# Designing a minibinder for a nephrocystin 3-like domain

The target is a Nephrocystin 3-like N-terminal domain-containing protein from Chloroflexota.

Target sequence: MSSIPISKTKIIPPSRRPQLLKRKRLLDLMYEALDKKLTLLSAQAGYGKTSLLIDLMNDDNEWKNCWLALDELDSEPQRFAAYFIASIKQQFPEFGKQSNDVLDHMSSFDKDMERLIVTLINELTESVNEFFVIILDDFHLVEESQPIINFVNRFIQLMPENCHLIISSRKIY

Starting binder: MDQIIISVDRDNNVKIVSIPDPISEETLKKVLEFVSRLVKPKKLTVKNDGSGDDEVKVYSVKRKK

Structure prediction before any mutation:
């Protein structure tokens, strides 16, 4: 188990509000992107970035959405990795034991990152046999951390074919 | 303001959809720079979608150095 306390409110997907309007055109574009491996969604604050992700997650889909709402404290790499693993474990309770063990015994994030990524990917391959989506909301809050960029870059290189990654940001427009 | 959806396939071909269109050259450079930190893009396609399908534009991706 990770030694870093995990806030459940950061990894439980938000529920759809009853009065929110669906944006069918934008949802159709997001659905088209899911056939690929990575989606980046960018919009300024207040332009419905998070509500579009909520619509996607709650549109009666058959797949699991591993949600992580990032905050500024997540720019610390070990904390980021702990929340990344926890967001997956939230949807797939059998996942995370091996990955957390590696994380808890790391001496240096940069030196041990490859071991962590390979362990994580192998554990995903063994634990998850269905299509699933990982969603990192507000990635702009951690994007200046080079170790986190390296982690995500390597994850994207090795991610299994049944995984899609969505990254949202307020800075890319 | 604008919303930008970027999809990357398993071969690192990048498709950018700008909503509303068009995407400025400055924004395109920022998007490519950010995407390049996460993947090594091979091909960039830009589609403007301001209330309907616009002409798809394809850009060559030049390697740094």
């Amino acid at each position: 188990m990770s030694s870093i306390p995990i806030s459940k409110t950061k990894i439980i997907p938000p529920s759809r509000r009853p009065q929110l309007l669906k944006r069918k055109r934008l949802l159709d574009l997001m659905y088209e992107a899911l056939d690929k491996k990575l989606t980046l969604l960018s919009a300024q604050a207040g332009y419905g970035k998070t509500s579009l992700l909520i619509d996607l997650m709650n549109d009666d889909n058959e797949w699991k959405n591993c949600w992580l709402a990032l905050d500024e404290l997540d720019s610390e790499p070990q904390r980021f990795a702990a929340y990344f693993i926890a967001s997956i474990k939230q949807q797939f309770p059998e996942f995370g034991k091996q990955s957390n063990d590696v994380l808890d015994h790391m001496s240096s994030f940069d030196k041990d990152m490859e071991r962590l990524i390979v362990t994580l990917i192998n554990e995903l391959t063994e634990s998850v046999n269905e299509f699933f989506v990982i969603i990192l909301d507000d990635f702009h809050l951690v994007e200046e951390s080079q170790p986190i960029i390296n982690f995500v870059n390597r994850f994207i290189q090795l991610m299994p074919e049944n995984c899609h990654l969505i990254i949202s940001s307020r800075k890319i427009y | 303001m604008d919303q930008i959806i970027i999809s990357v396939d398993r071969d690192n071909n990048v498709k950018i959809v700008s909503i509303p269109d068009p995407i400025s050259e400055e924004t395109l450079k920022k998007v490519l720079e950010f995407v390049s930190r996460l993947v090594k893009p091979k091909k960039l396609t830009v589609k403007n979608d301001g209330s309907g399908d616009d002409e798809v534009k394809v850009y060559s991706v030049k390697r740094k150095k």

Every structure and effect described here is a computed prediction, not a measurement.

## Design 1: M1P/E55T

The binder's M1 rests against target Y47, while its loop residue E55 has no lasting contact. What do proline and threonine do here?

Result: Predicted binding is essentially unchanged, and the start remains the parent. Neither new residue holds on to the target, so the methionine's contact seems dispensable.

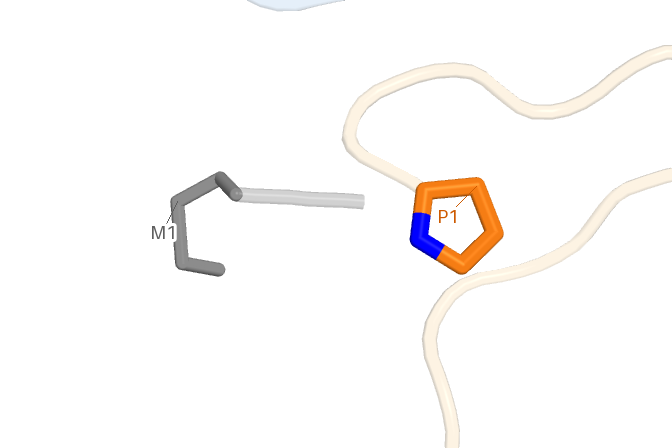
M1P, with the old binder overlaid on the new pose and no target residue near enough to draw; close-ups show old side chains gray, new ones orange and target residues blue. Dashes in these pictures mark polar contacts in a single prediction; the text follows the consensus of the predictions, so the two can differ.

## Design 2: R37A/L38N

On the binder's helix, R37 hydrogen-bonds to the backbone of target E143 and touches I149. Binder L38 lies against target L40 and V152, its backbone bonding to N153. Can smaller residues stand in?

Result: This is a far poorer predicted binder, with no reliable placement on the target. Alanine lacks arginine's reach, and asparagine brings a polar amide to a greasy patch. Either could be responsible.

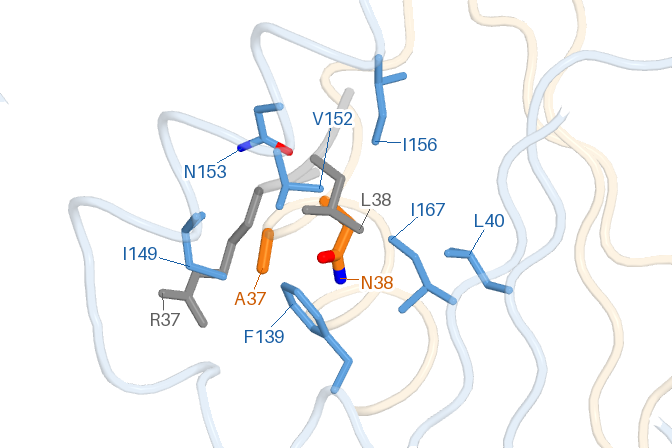
R37A/L38N among target L40, F139, I149, V152, N153 and I156.

## Design 3: Q3D/R10K/N12L

Binder Q3, on the first strand, touches target A43 and bonds to the Y47 backbone. Binder R10 bonds to the backbone of target P160, E161 and C163, and binder N12 to target K37. What if all three change?

Result: The design ranks much worse. D3 forms a salt bridge with target R23, but K10 and L12 only graze the target, and neighboring strand contacts shift. The new charge pair apparently cannot offset the losses.

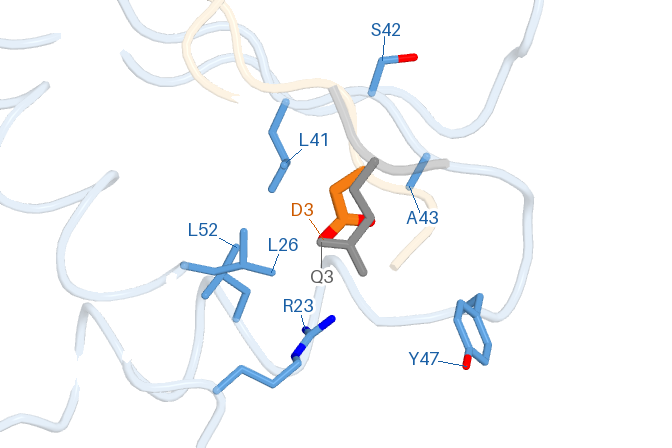
Q3D with target R23, L26, L41, A43, Y47 and L52.

## Design 4: I6Y/N12F/L38M

Binder I6 pairs backbone to backbone with target L40 and packs against it. Binder L38 also touches L40, while N12 bonds to target K37. Is there room for two aromatics and a methionine?

Result: The trio is predicted to impair binding severely, and no dependable pose emerges. Tyrosine may crowd the strand pairing, and phenylalanine cannot keep N12's side-chain hydrogen bond. Methionine's own effect is unknown.

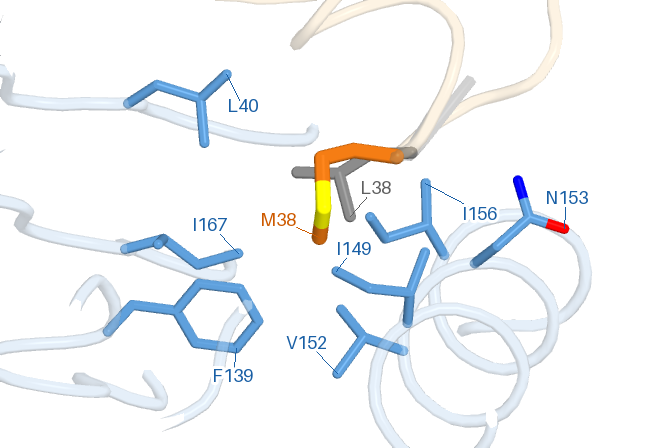
L38M near target L40, F139, V152 and I156.

## Design 5: M1F

Would an aromatic ring suit the binder's first position, where methionine meets target Y47?

Result: It ranks level with the parent, which stays. F1 makes no persistent contact, probably because the chain end is free to move.

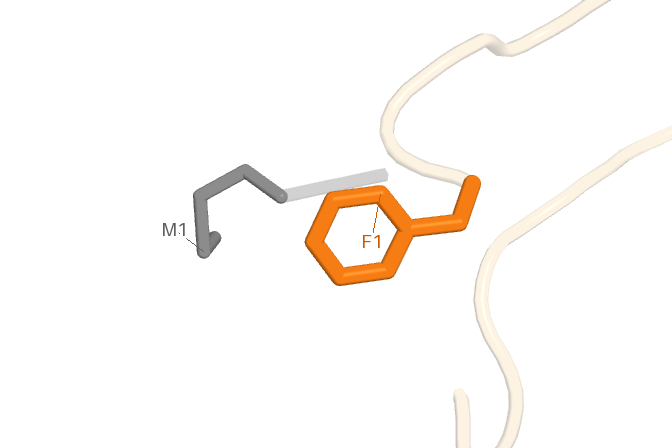
M1F, with the old binder overlaid on the new pose and no target residue in range.

## Design 6: D2N

Binder D2 only brushes target S42, A43 and Q44. Does its negative charge matter?

Result: D2N is a better predicted binder and becomes the parent. N2 still makes little contact, but farther along the strand, binder S7 now touches and hydrogen-bonds to target K36. Removing the charge may help the strand settle, though the local contacts do not explain the gain.

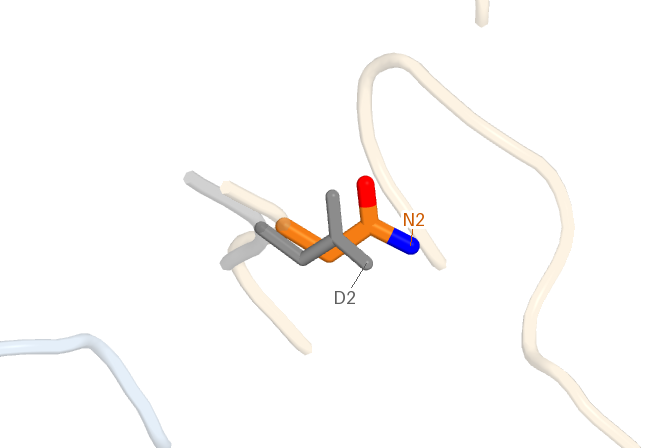
D2N, with no target residue close enough to show.

## Design 7: N2Y/L38P/V39R

Binder N2 skims target S42 and A43. Binder L38 sits against target L40, I149 and V152, and V39, just past the helix, against I156. How do tyrosine, proline and arginine fare?

Result: They rank far worse, without a trustworthy pose. Proline can distort a helix, and arginine puts a charge beside a hydrophobic surface, but neither is tested alone.

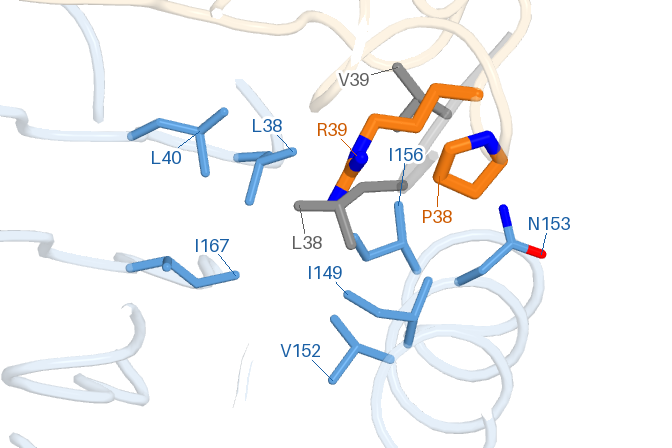
L38P/V39R laid onto the earlier pose, near target L38, L40, V152 and I156.

## Design 8: F34Y

The binder's helical F34 packs against target L40, F139, E143 and Y173. What does an added hydroxyl do?

Result: Predicted binding holds steady, and the substitution is not kept. Y34 hydrogen-bonds to target E143 and S169 and trades F139 and Y173 for I172. The new bonds may merely repay the cost of taking those polar groups out of water.

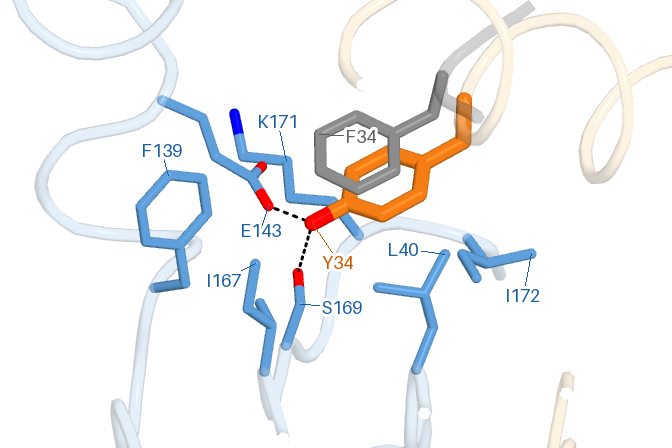
F34Y among target L40, F139, E143, S169 and I172.

## Design 9: D9R

Binder D9 ends the first strand against target K36. What happens when its charge is reversed?

Result: D9R is predicted to impair binding. R9 still touches K36, but binder S7 loses its hold on that lysine. Placing one positive charge beside another is the likely problem.

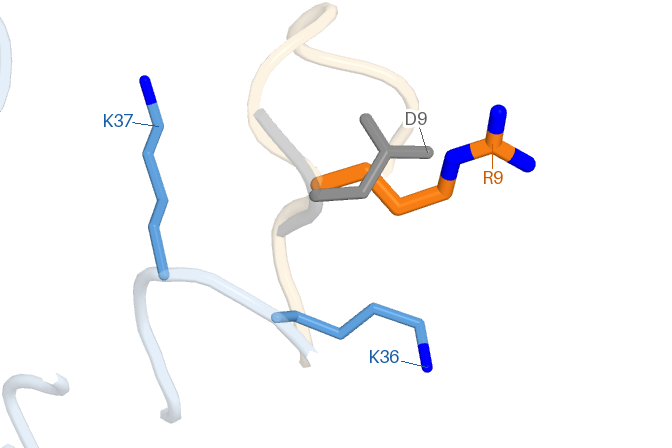
D9R beside target K36 and K37.

## Design 10: N2Y/K30R/L38K

Binder N2 lightly touches target S42 and A43, K30 leans on Y173, and L38 covers the patch around L40 and V152. Will the interface accept this combination?

Result: It ranks far below the parent and has no convincing pose. Burying lysine's charge among hydrophobic residues is a plausible cause, although N2Y also appears in design 7 and cannot be cleared.

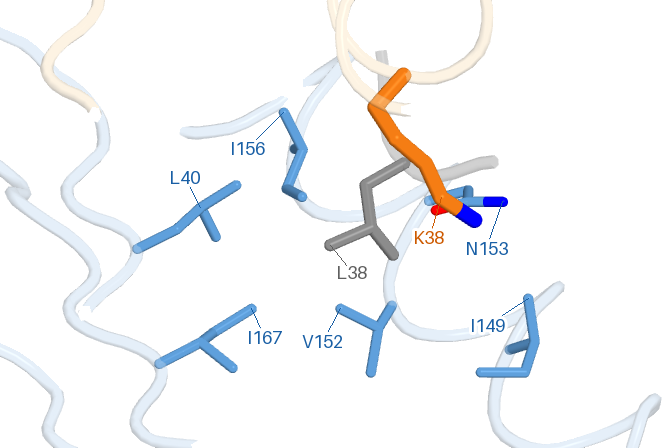
L38K near target L40, I149, V152 and I156.

## Design 11: I4V/V39M

Binder I4 pairs with the backbone of target S42, and binder V39 touches target I156. Are these conservative swaps interchangeable with the originals?

Result: Together they give a much poorer predicted binder. Both contacts survive, and M39 adds a backbone bond to target N153. Binder K15 moves near the like-charged target K36, and binder I19 loses target L29, but these shifts do not clearly explain so large a drop.

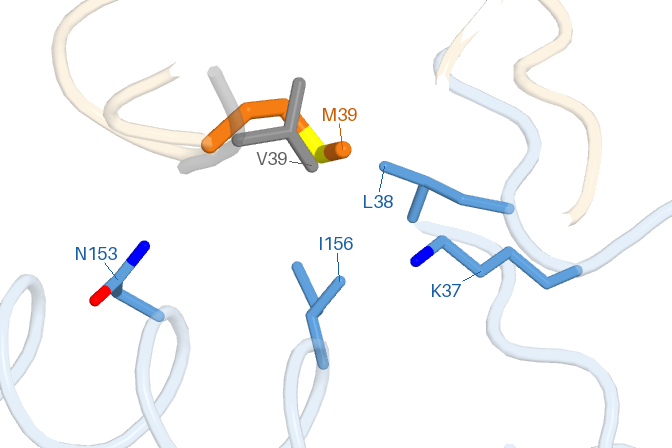
V39M with target K37, L38, N153 and I156.

## Design 12: V8T

Binder V8 forms backbone hydrogen bonds with target K37 and L38 and packs against the latter. Can threonine, nearly identical in shape, do the same job?

Result: V8T is predicted to impair binding greatly. T8 keeps those contacts, but binder S7 loses target K36 and binder V39 loses target I156. Replacing a methyl with a hydroxyl probably costs hydrophobic burial and loosens the surrounding packing.

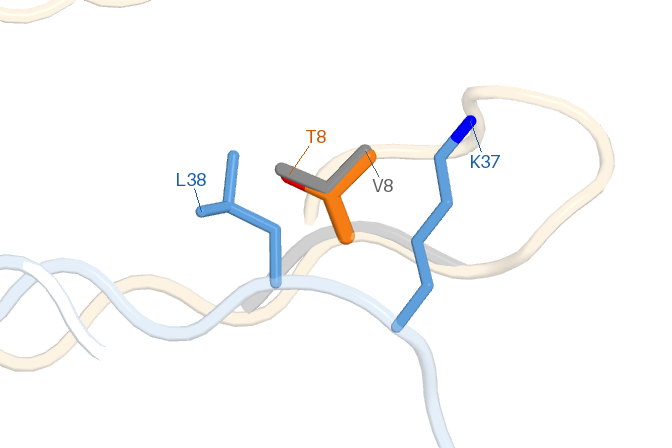
V8T beside target K37 and L38.

## Design 13: D49S

On the binder's third strand, D49 forms a salt bridge with target R25. How much does that pair contribute?

Result: The ranking barely moves, and the parent stays. S49 only grazes R25, while binder K15 gains a salt bridge with target E32. Either the original bridge matters little or the new one compensates.

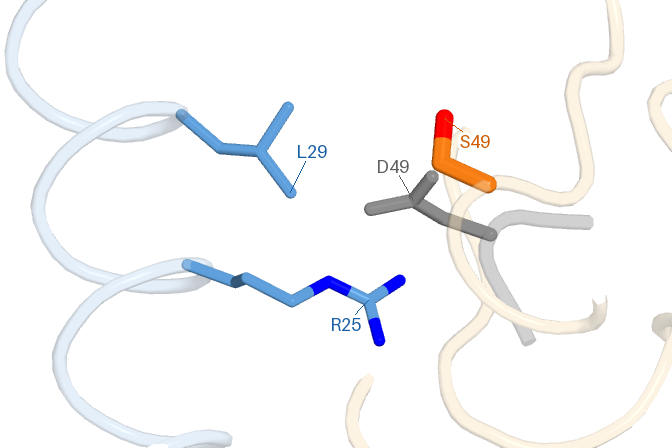
D49S near target R25 and L29.

## Design 14: M1P/L32F

In this parent, binder M1 touches target Q44 and Y47, while helical L32 has no regular target contact. What do proline and phenylalanine bring?

Result: The pair is predicted to improve binding and is carried forward. P1 hardly touches the target, F32 makes no stable contact, and binder N2 now rests on target Y47. M1P made no evident difference in design 1, so F32 may help by firming up the binder's fold, but no variant isolates it.

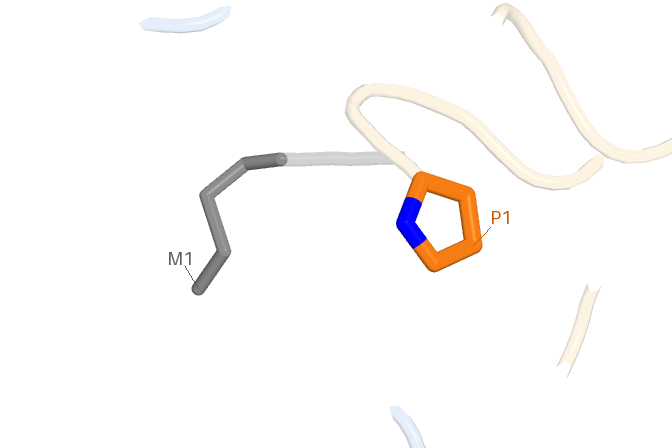
M1P, with the old binder overlaid on the new pose and no target residue nearby.

## Design 15: Q3M/L38F/G50D

Binder Q3 touches target L26 and bonds to the Y47 backbone, binder L38 sits on target L40 and V152, and G50 lies in a loop without steady contact. How do larger hydrophobic residues and an aspartate compare?

Result: This design ranks better and becomes the parent. M3 nestles among target L26, L41, A43 and L52. F38 extends leucine's footprint to target F139, I149, I156 and I167, while binder F34 gives up F139, and D50 stays off the interface. Fuller hydrophobic packing is the likely reason, though the credit cannot be divided.

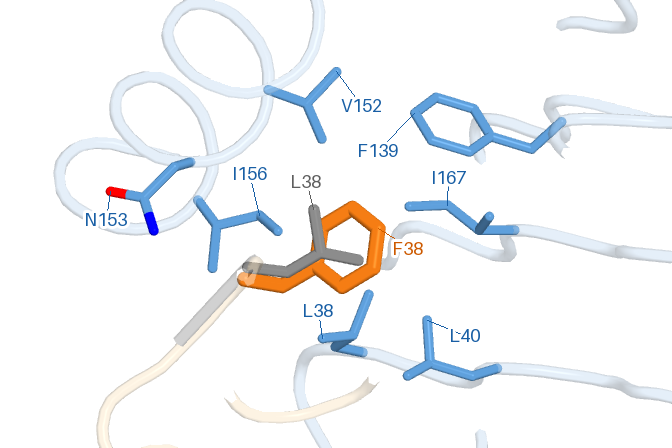
L38F among target L40, F139, V152, I156 and I167.

## Design 16: R10K

Binder R10 lies against target K37 and E161 and bonds to the backbone of P160, E161 and C163. Can lysine substitute?

Result: Predicted binding is about the same, and R10 is retained. K10 loses those hydrogen bonds, so they seem to add little. That hints that Q3D or N12L drove the drop in design 3, though the parent differed.

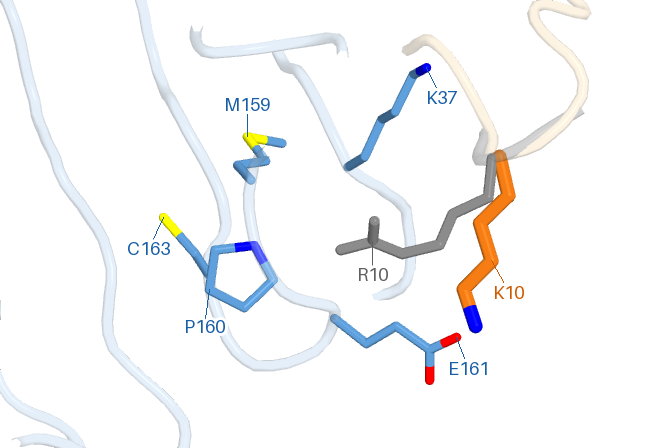
R10K near target K37, P160, E161 and C163.

## What the target wants

The best is design 15, which carries M1P/D2N/Q3M/L32F/L38F/G50D. It ranks far better than the start, and its interface is confidently predicted.

Final binder: PNMIIISVDRDNNVKIVSIPDPISEETLKKVFEFVSRFVKPKKLTVKNDDSGDDEVKVYSVKRKK

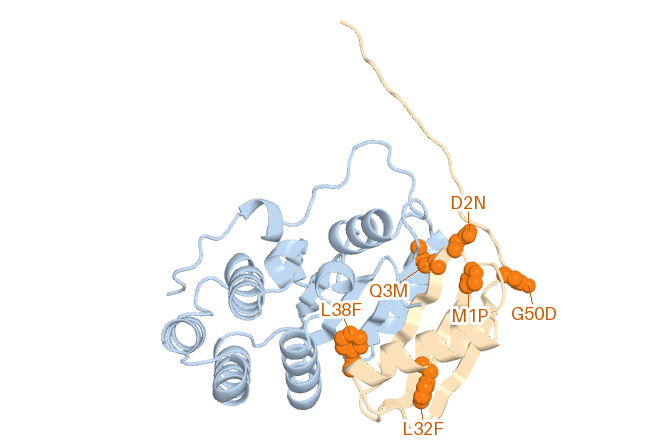
The final complex, with the target pale blue, the binder pale orange and side chains changed from the start as orange spheres.

The predictions favor a binder strand that pairs with target K37 to S42 through binder I4, I6 and V8, with nonpolar valine clearly preferred to threonine at 8. Binder I5 and I19 cover the target helix around L29. Asparagine beats aspartate at 2, and the best design sets methionine at 3 against target L26, L41 and L52.

On the binder's helix, the favored arrangement is an aromatic at 34 and a bulky hydrophobic residue at 38, covering the patch around target L40, F139, V152 and I156. Positions 1, 10 and 49 tolerate the substitutions tried.

The predictions argue against a positive charge at binder position 9, beside target K36, and against combining I4V with V39M. Polar, charged or helix-breaking residues at 38 also look risky, although each was tried only alongside other changes.